# Stepwise replacements in an antibody Fv against a Microviridae nonstructural protein

The target is a nonstructural protein from unclassified Microviridae, possibly a single domain of it.

Target sequence: MTQRAVLAVFDSAVQAYGQPIFVAHVGAGVRSFQDEVQRPAQDNSLHMHSEDYHLSHIADYDEETGAFTVPREGVRVLIRGKDVPKKEHQA

Starting Fv, numbered sequentially along each chain: VH: EVQLVESGGSVVQPGRALRLSCAASGITFSNYFMYWVRQAPGKGLEWLGYIFNSGGEAYYADSVKGRFTISRDNSKNTLYLQMNSLRIEDTAVYYCAKEGGTPRYFEWYMDVWGQGTTVTVSS VL: QSVLTQPRSVSGSPGQSVTISCTGTSSDGVNLDEISWYQQHPGKAPKFMIYDVSKRASGVPDRFSGSKSGNTASLIISGLQAEDEADYYCSSYTDTYETVFGGGTQLTVL

Structure prediction before any mutation:
Amino acid sequence: MTQRAVLAVFDSAVQAYGQPIFVAHVGAGVRSFQDEVQRPAQDNSLHMHSEDYHLSHIADYDEETGAFTVPREGVRVLIRGKDVPKKEHQA
Amino acid sequence: EVQLVESGGSVVQPGRALRLSCAASGITFSNYFMYWVRQAPGKGLEWLGYIFNSGGEAYYADSVKGRFTISRDNSKNTLYLQMNSLRIEDTAVYYCAKEGGTPRYFEWYMDVWGQGTTVTVSS
Amino acid sequence: QSVLTQPRSVSGSPGQSVTISCTGTSSDGVNLDEISWYQQHPGKAPKFMIYDVSKRASGVPDRFSGSKSGNTASLIISGLQAEDEADYYCSSYTDTYETVFGGGTQLTVL
Repeated sequence: MTQRAVLAVFDSAVQAYGQPIFVAHVGAGVRSFQDEVQRPAQDNSLHMHSEDYHLSHIADYDEETGAFTVPREGVRVLIRGKDVPKKEHQA
Repeated sequence: EVQLVESGGSVVQPGRALRLSCAASGITFSNYFMYWVRQAPGKGLEWLGYIFNSGGEAYYADSVKGRFTISRDNSKNTLYLQMNSLRIEDTAVYYCAKEGGTPRYFEWYMDVWGQGTTVTVSS
Repeated sequence: QSVLTQPRSVSGSPGQSVTISCTGTSSDGVNLDEISWYQQHPGKAPKFMIYDVSKRASGVPDRFSGSKSGNTASLIISGLQAEDEADYYCSSYTDTYETVFGGGTQLTVL
């Protein structure tokens, strides 16, 4: 198996997905999404408006054939921005 | 020295409920996904599911979906398994396990395991 | 039934080498590039041994090694010692990102 999970962040304020990312396991994408939600910056809308975003598993990609397929369990929300704990900025 | 210690295993009748706990020490528990794995007597390891480090989302093997619930309390460094509608085939040693990653990088494999707690379902 | 097939048992003499195989099927979508191996002594929890097919976990002796060819991963134990007598499980994740374990292999040291 040479499958990649294809994940994308949904922005509910504009009702659209952002650019997809490719990861070996959905858990890696969840960790990356949490890190970005927790990164404090004024120009980071995932941090500033986390309640508007969620990360979805939108496709699987077969590296051997170049095929994209719908995930076996369907397109689904992996994690919502509002459920990511806020980290203290200091230290 | 990362340690995971399961508790709450007992002998129960079919149809009853039981909650297991897994206490973590020696790590920042809230950084890591956590797993439950069980092993029936004389049988192999069976993955039951996992929960994100944030605690908001959990995923389950088909064999327990709808009956078991994984949760965590990061303020208490504790992972939970709520088992409802228990069946004789749920008799097993139950292990919790930690993802093998770092705070920044997820790894799916299980680098630290608890000692297990035994659940026996019998009438 | 596991989607990762292991022999039920293997045996060897002290100082020899043994190989434990772990074979996936294409229909089950198992990721053989991500194979991990665990050792379990009777009455004990599993111990993490190998990840990413061939990388040893911290503290694992270099007489334990891993490889892959085609759809079969292998755990190789050289210089066999009495304490190596245990059950060994391969593990990976599926195309739905669920973890699976092989059925386990009982190693006997004669």

All structures and effects on binding here are computed predictions, not measurements.

## Step 1: VH E99D

Think of VH E99D as a large downgrade to predicted binding. In the parent, the best design so far, this CDR-H3 glutamate forms a salt bridge with target R31. Aspartate holds the same charge closer to the backbone, where it may be poorly accommodated, but the variant has no reliable pose in which to check this. The parent stays.

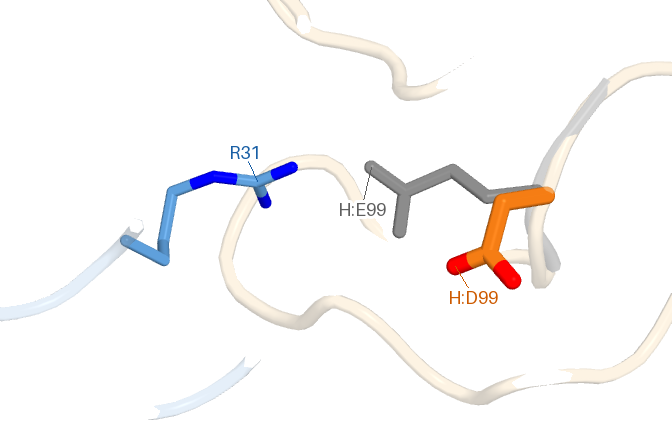
VH E99D laid onto the parent's pose beside target R31, with the old side chain gray, the new one orange and the target blue. Only one of the repeated predictions is pictured each time, with dashes for its possible hydrogen bonds; the text goes by what most predictions agree on, which may be fewer bonds.

## Step 2: VH S54Y

The VH S54Y variant is predicted to be a better binder than the parent. The CDR-H2 serine packs only against target P85. Tyrosine keeps that contact, adds target Q34 and V84, and hydrogen bonds to target Q38. Elsewhere, VH P103 gains a backbone hydrogen bond to target R31. A ring tipped with a hydroxyl probably suits this mixed nonpolar and polar patch. The replacement is carried forward.

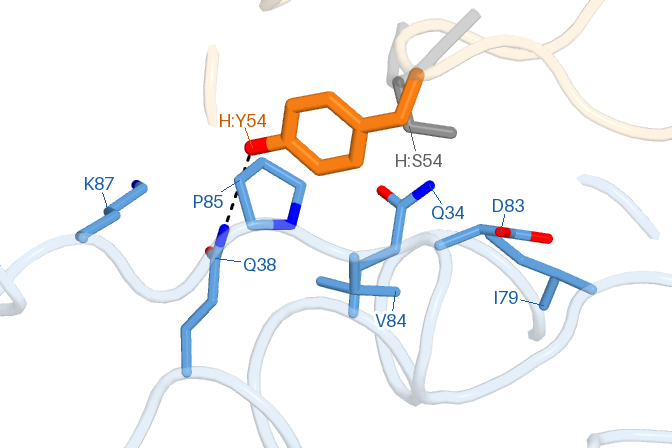
VH S54Y with target Q34, Q38, V84 and P85.

## Step 3: VH F33M/Y54H and VL D95E

Judged against the parent, the modelled hold of VH F33M/Y54H with VL D95E is far looser. The replacements remove the VH F33 ring from target G27 and V30, shrink the new tyrosine, and lengthen the VL acid that pairs with target R72. The variant cannot be placed with confidence, and no single replacement can be blamed. All are dropped.

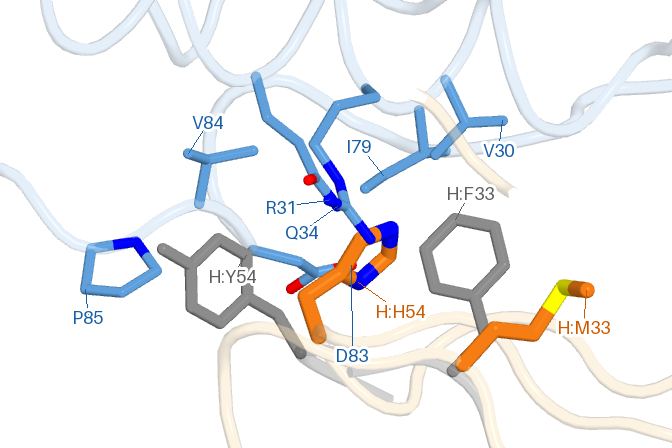
VH F33M/Y54H laid onto the parent's pose, near target V30, R31, Q34 and P85.

## Step 4: VH R104P/F106P and VL Y97W

With VH R104P/F106P and VL Y97W, the binder gains predicted affinity. In CDR-H3, position 104 only grazes target R31 and D35, before and after. VH F106 lies on target H25, G27 and A28, whereas the proline rests on target R31.

In CDR-L3, tryptophan gives up the tyrosine's hydrogen bonds to target Q3 and the A5 backbone, along with its contact with H57. It still bonds to target D60 and packs more widely, across M1, Q3 to A5, and A24 to V26. VH E57 also gains a backbone pairing with target L78, while VH P103 and VL D95 lose backbone hydrogen bonds. A broader ring or a stiffer CDR-H3 could each help, but their effects are not separated. All three replacements enter the parent.

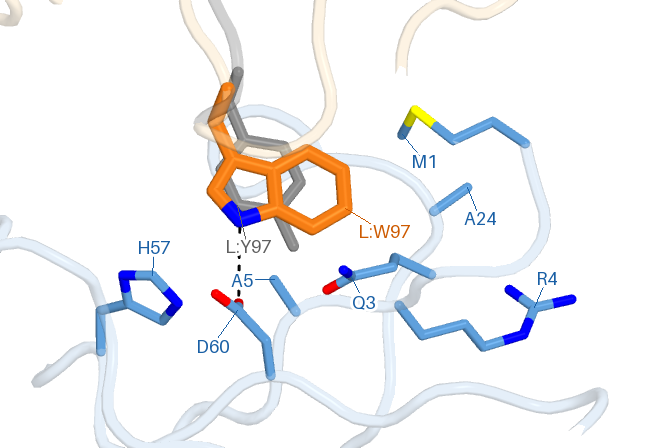
VL Y97W among target M1, Q3, R4, A5, A24, H57 and D60.

## Step 5: VL D28Q

Per the model, binding after VL D28Q moves sharply downward from the parent. This CDR-L1 aspartate sits near target E64, so a neutral amide might be expected to relieve repulsion. Instead, no dependable pose emerges, and the contacts do not explain why. The aspartate stays.

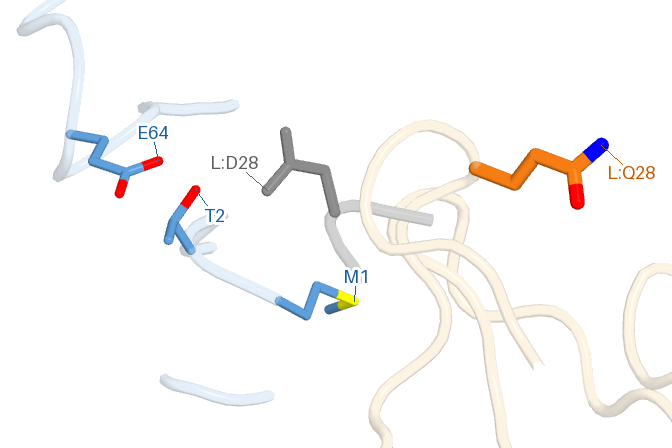
VL D28Q laid onto the parent's pose, with target M1, T2 and E64.

## Step 6: VH F52I

VH F52I makes the Fv bind the target far worse in the prediction. The CDR-H2 phenylalanine lies against target V30 and L78, while the isoleucine variant has no trustworthy placement. Both side chains are hydrophobic, which suggests that this patch needs the reach or flat face of the ring. The parent is unchanged.

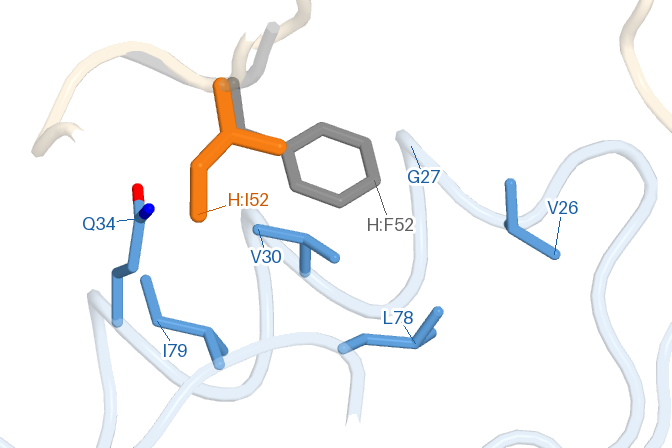
VH F52I laid onto the parent's pose, near target V26, V30, L78 and I79.

## Step 7: VH N31K and VL Y93I/W97V

Think of VH N31K with VL Y93I/W97V as a major downgrade to computed binding. The Fv adopts a different pose. The backbone hydrogen bond at VH position 31 switches from target R31 to R76. VL position 93 leaves target M1 and H25 to brush D83 and P85, and VL V97 lands on target Q34 and I79. Losing both CDR-L3 rings may unseat the light chain, though the lysine could also contribute. None is kept.

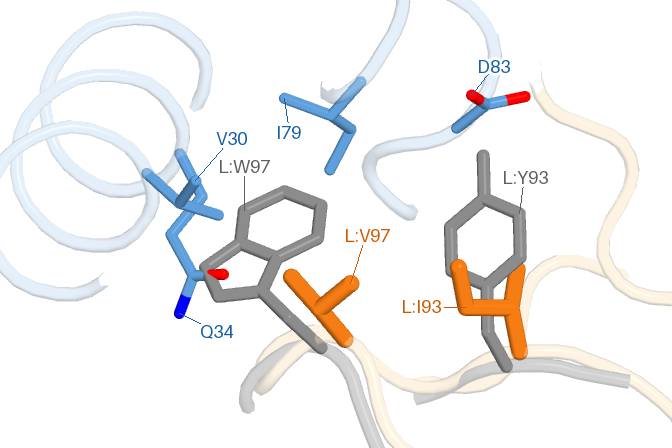
VL Y93I/W97V with the parent laid onto the new pose, near target V30, Q34, I79 and D83.

## Step 8: VH N53E

The VH N53E variant is modelled as a much worse binder than the parent. The CDR-H2 asparagine hydrogen bonds to target Q34. Glutamate instead forms a salt bridge with target R31, the pose shifts, and VH F33 loses its packing on that arginine. The new charge pair seems to come at the cost of a better overall fit. The asparagine stays.

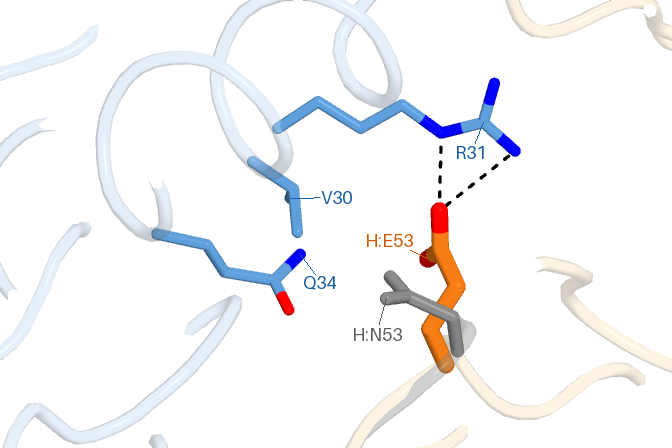
VH N53E with target V30, R31 and Q34.

## Step 9: VL V30P

Against the parent, the VL V30P variant's predicted hold on the target is much looser. Valine and proline alike only skim target M1, and VH Y59 loses its contact with target L78. That hardly accounts for so large a drop, though proline may restrict the CDR-L1 backbone unfavorably. The replacement is dropped.

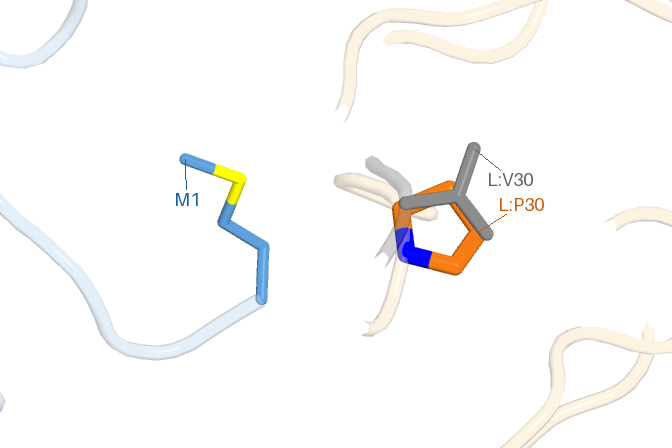
VL V30P beside target M1.

## Step 10: VL T94W

The VL T94W variant gains affinity in the model. The CDR-L3 threonine scarcely reaches target M1, whereas tryptophan packs against target R72. Around it, VL S26 gains a backbone pairing with target M1, VL Y93 picks up target A24, and VL D95 approaches the like-charged target D60. VL N31 leaves target M1, and target R72 loses both its salt bridge with VH D62 and its closeness to the positive VH K65. The benefit may owe as much to removing the branched threonine as to adding the ring. This variant becomes the parent.

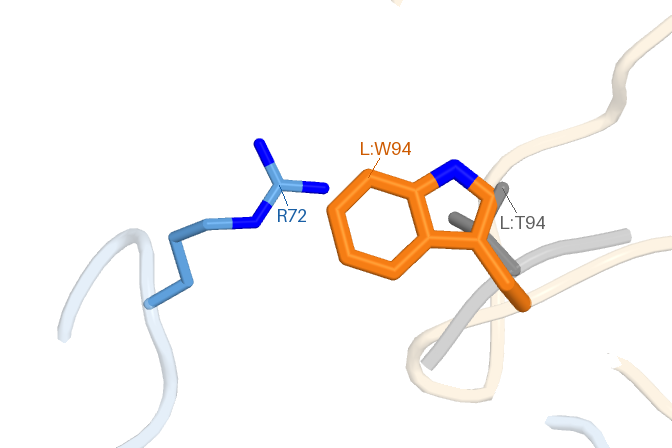
VL T94W beside target R72.

## Step 11: VL D95G

Per the model, binding after VL D95G moves downward relative to the parent. The aspartate packs against target R72 and forms a salt bridge with it, while glycine makes only glancing contact with target Q3 and A24. VL Y93 also loses target A24. New heavy-chain contacts, including a salt bridge from VH E57 to target R76, do not compensate. Pairing with target R72 appears to outweigh any repulsion from target D60, and the aspartate is retained.

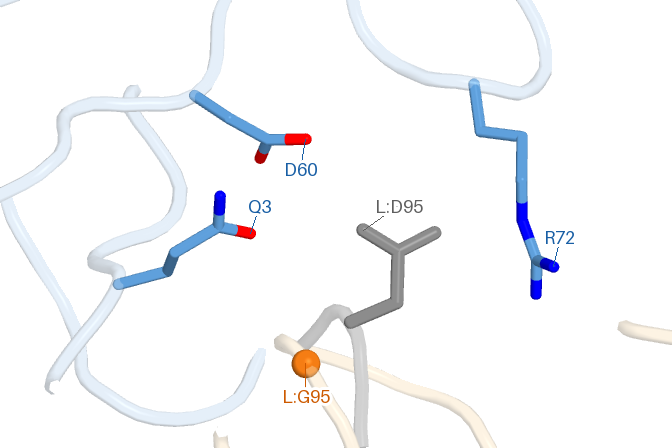
VL D95G with target Q3, D60 and R72.

## Step 12: VH W108F

VH W108F leaves the Fv's predicted binding about the same. Either ring at this CDR-H3 position covers target H25, G27 and A28, and the variant adds a hydrogen bond from VH Y50 to target H25. The smaller aromatic seems sufficient for this surface. With no clear gain, the parent keeps tryptophan.

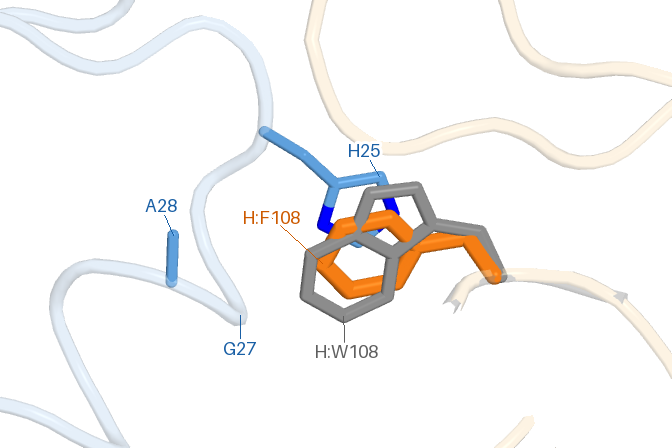
VH W108F with target H25, G27 and A28.

## Step 13: VH Y50R/G55K/G56Y

Think of VH Y50R/G55K/G56Y as a steep downgrade to expected binding. In the parent, VH Y50 lightly touches target H25 and V26, and the CDR-H2 glycines skirt target L78 and I79. The variant docks differently, with VH K55 brushing target Q3 and the other new side chains making no stable contact. Added bulk, positive charge or lost glycine flexibility could each be responsible. The parent stands.

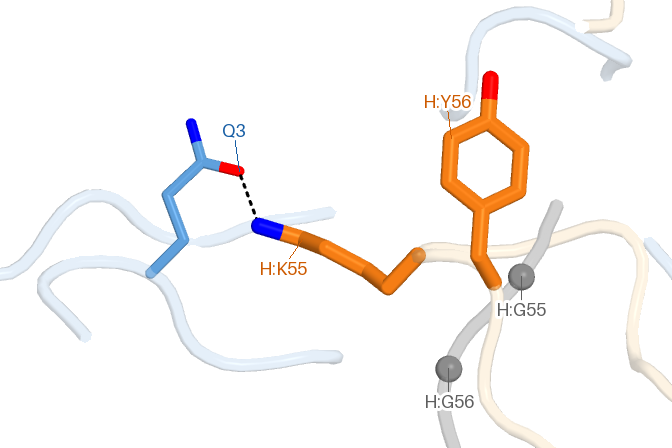
VH G55K/G56Y near target Q3, with the parent laid onto the new pose.

## Step 14: VL Y93I

The VL Y93I variant is a far worse predicted binder than the parent. Tyrosine spans target A24 and H25, but isoleucine reaches only H25. VH E57 loses its backbone pairing with target L78, and new heavy-chain salt bridges to target R72 and R76 do not rescue the design. This replacement, part of step 7, is therefore harmful alone in the current parent, perhaps because the ring helps set how the Fv sits. The tyrosine stays.

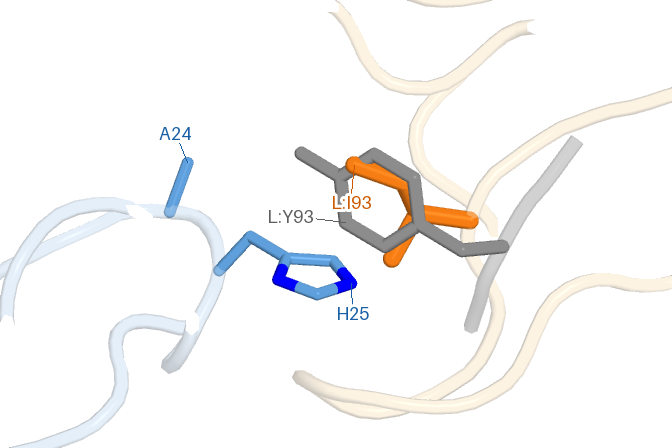
VL Y93I with target A24 and H25.

## Step 15: VH E99A

Judged against the parent, the VH E99A variant's computed hold is neither clearly firmer nor looser. Alanine loses the salt bridge to target R31, but VH E107 forms one in its place. VH F33 gains target V30, while VH E57, P106 and W108 each give up some contact. The substitute acid may explain the tolerance. It also suggests that step 1 reflects a problem with aspartate itself, although the parents differ. The replacement is not adopted.

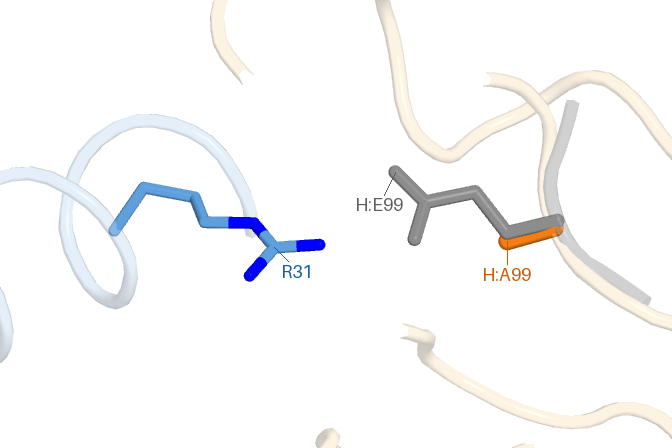
VH E99A beside target R31.

## Step 16: VL W94A

The VL W94A variant roughly keeps its predicted affinity. Alanine gives up the packing on target R72 and only grazes target M1. Several changes from step 10 reverse: VL S26 and Y93 lose their added contacts, and VH D62 pairs with target R72 again. Neither the ring nor those added contacts seem essential, so the earlier gain may come from removing threonine, for reasons the contacts do not reveal. The parent keeps tryptophan.

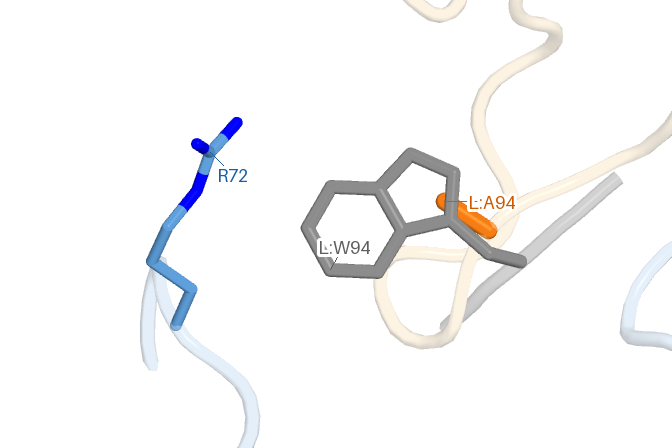
VL W94A beside target R72.

## The resulting design

The best design is the parent from step 10, carrying VH S54Y/R104P/F106P and VL T94W/Y97W. It is predicted to bind far better than the start, with a confidently modelled interface.

Final sequence: VH: EVQLVESGGSVVQPGRALRLSCAASGITFSNYFMYWVRQAPGKGLEWLGYIFNYGGEAYYADSVKGRFTISRDNSKNTLYLQMNSLRIEDTAVYYCAKEGGTPPYPEWYMDVWGQGTTVTVSS VL: QSVLTQPRSVSGSPGQSVTISCTGTSSDGVNLDEISWYQQHPGKAPKFMIYDVSKRASGVPDRFSGSKSGNTASLIISGLQAEDEADYYCSSYWDTWETVFGGGTQLTVL

In the final model, CDR-L3 sits differently than in step 4. VL T96 covers target Q3, R4 and A5, VL W97 lies against target V26, R72 and E73, and VL E98 pairs with target R72. The exact partners of VL W97 are therefore uncertain.

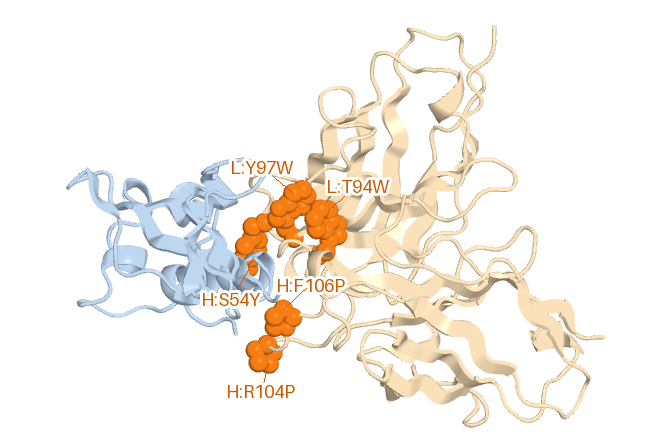
The final complex, with the target pale blue, the binder pale orange and side chains that differ from the start as orange spheres.

## What this target wants from a binder

The predictions favor aromatic side chains at VH 52 against target V30 and L78, at VH 54 against target Q34, V84 and P85, and at VL 93 against target A24 and H25. Tyrosine at VH 54 also supplies a hydrogen bond to target Q38. Either tryptophan or phenylalanine serves at VH 108. VL W97 and the prolines at VH 104 and 106 are supported only as a group.

Among polar contacts, the predictions favor a neutral amide at VH 53 for target Q34 and aspartate at VL 95 for target R72. Target R31 appears to want an acidic partner, which either VH E99 or VH E107 can provide. At VL 94, tryptophan is favored over threonine, and alanine does about as well as tryptophan.

The predictions argue against isoleucine at VH 52 or VL 93, glutamate at VH 53, aspartate at VH 99 and glycine at VL 95. They also disfavor the combined VH Y50R/G55K/G56Y and, in CDR-L1, VL D28Q and V30P, so a position with little target contact is not necessarily free to change.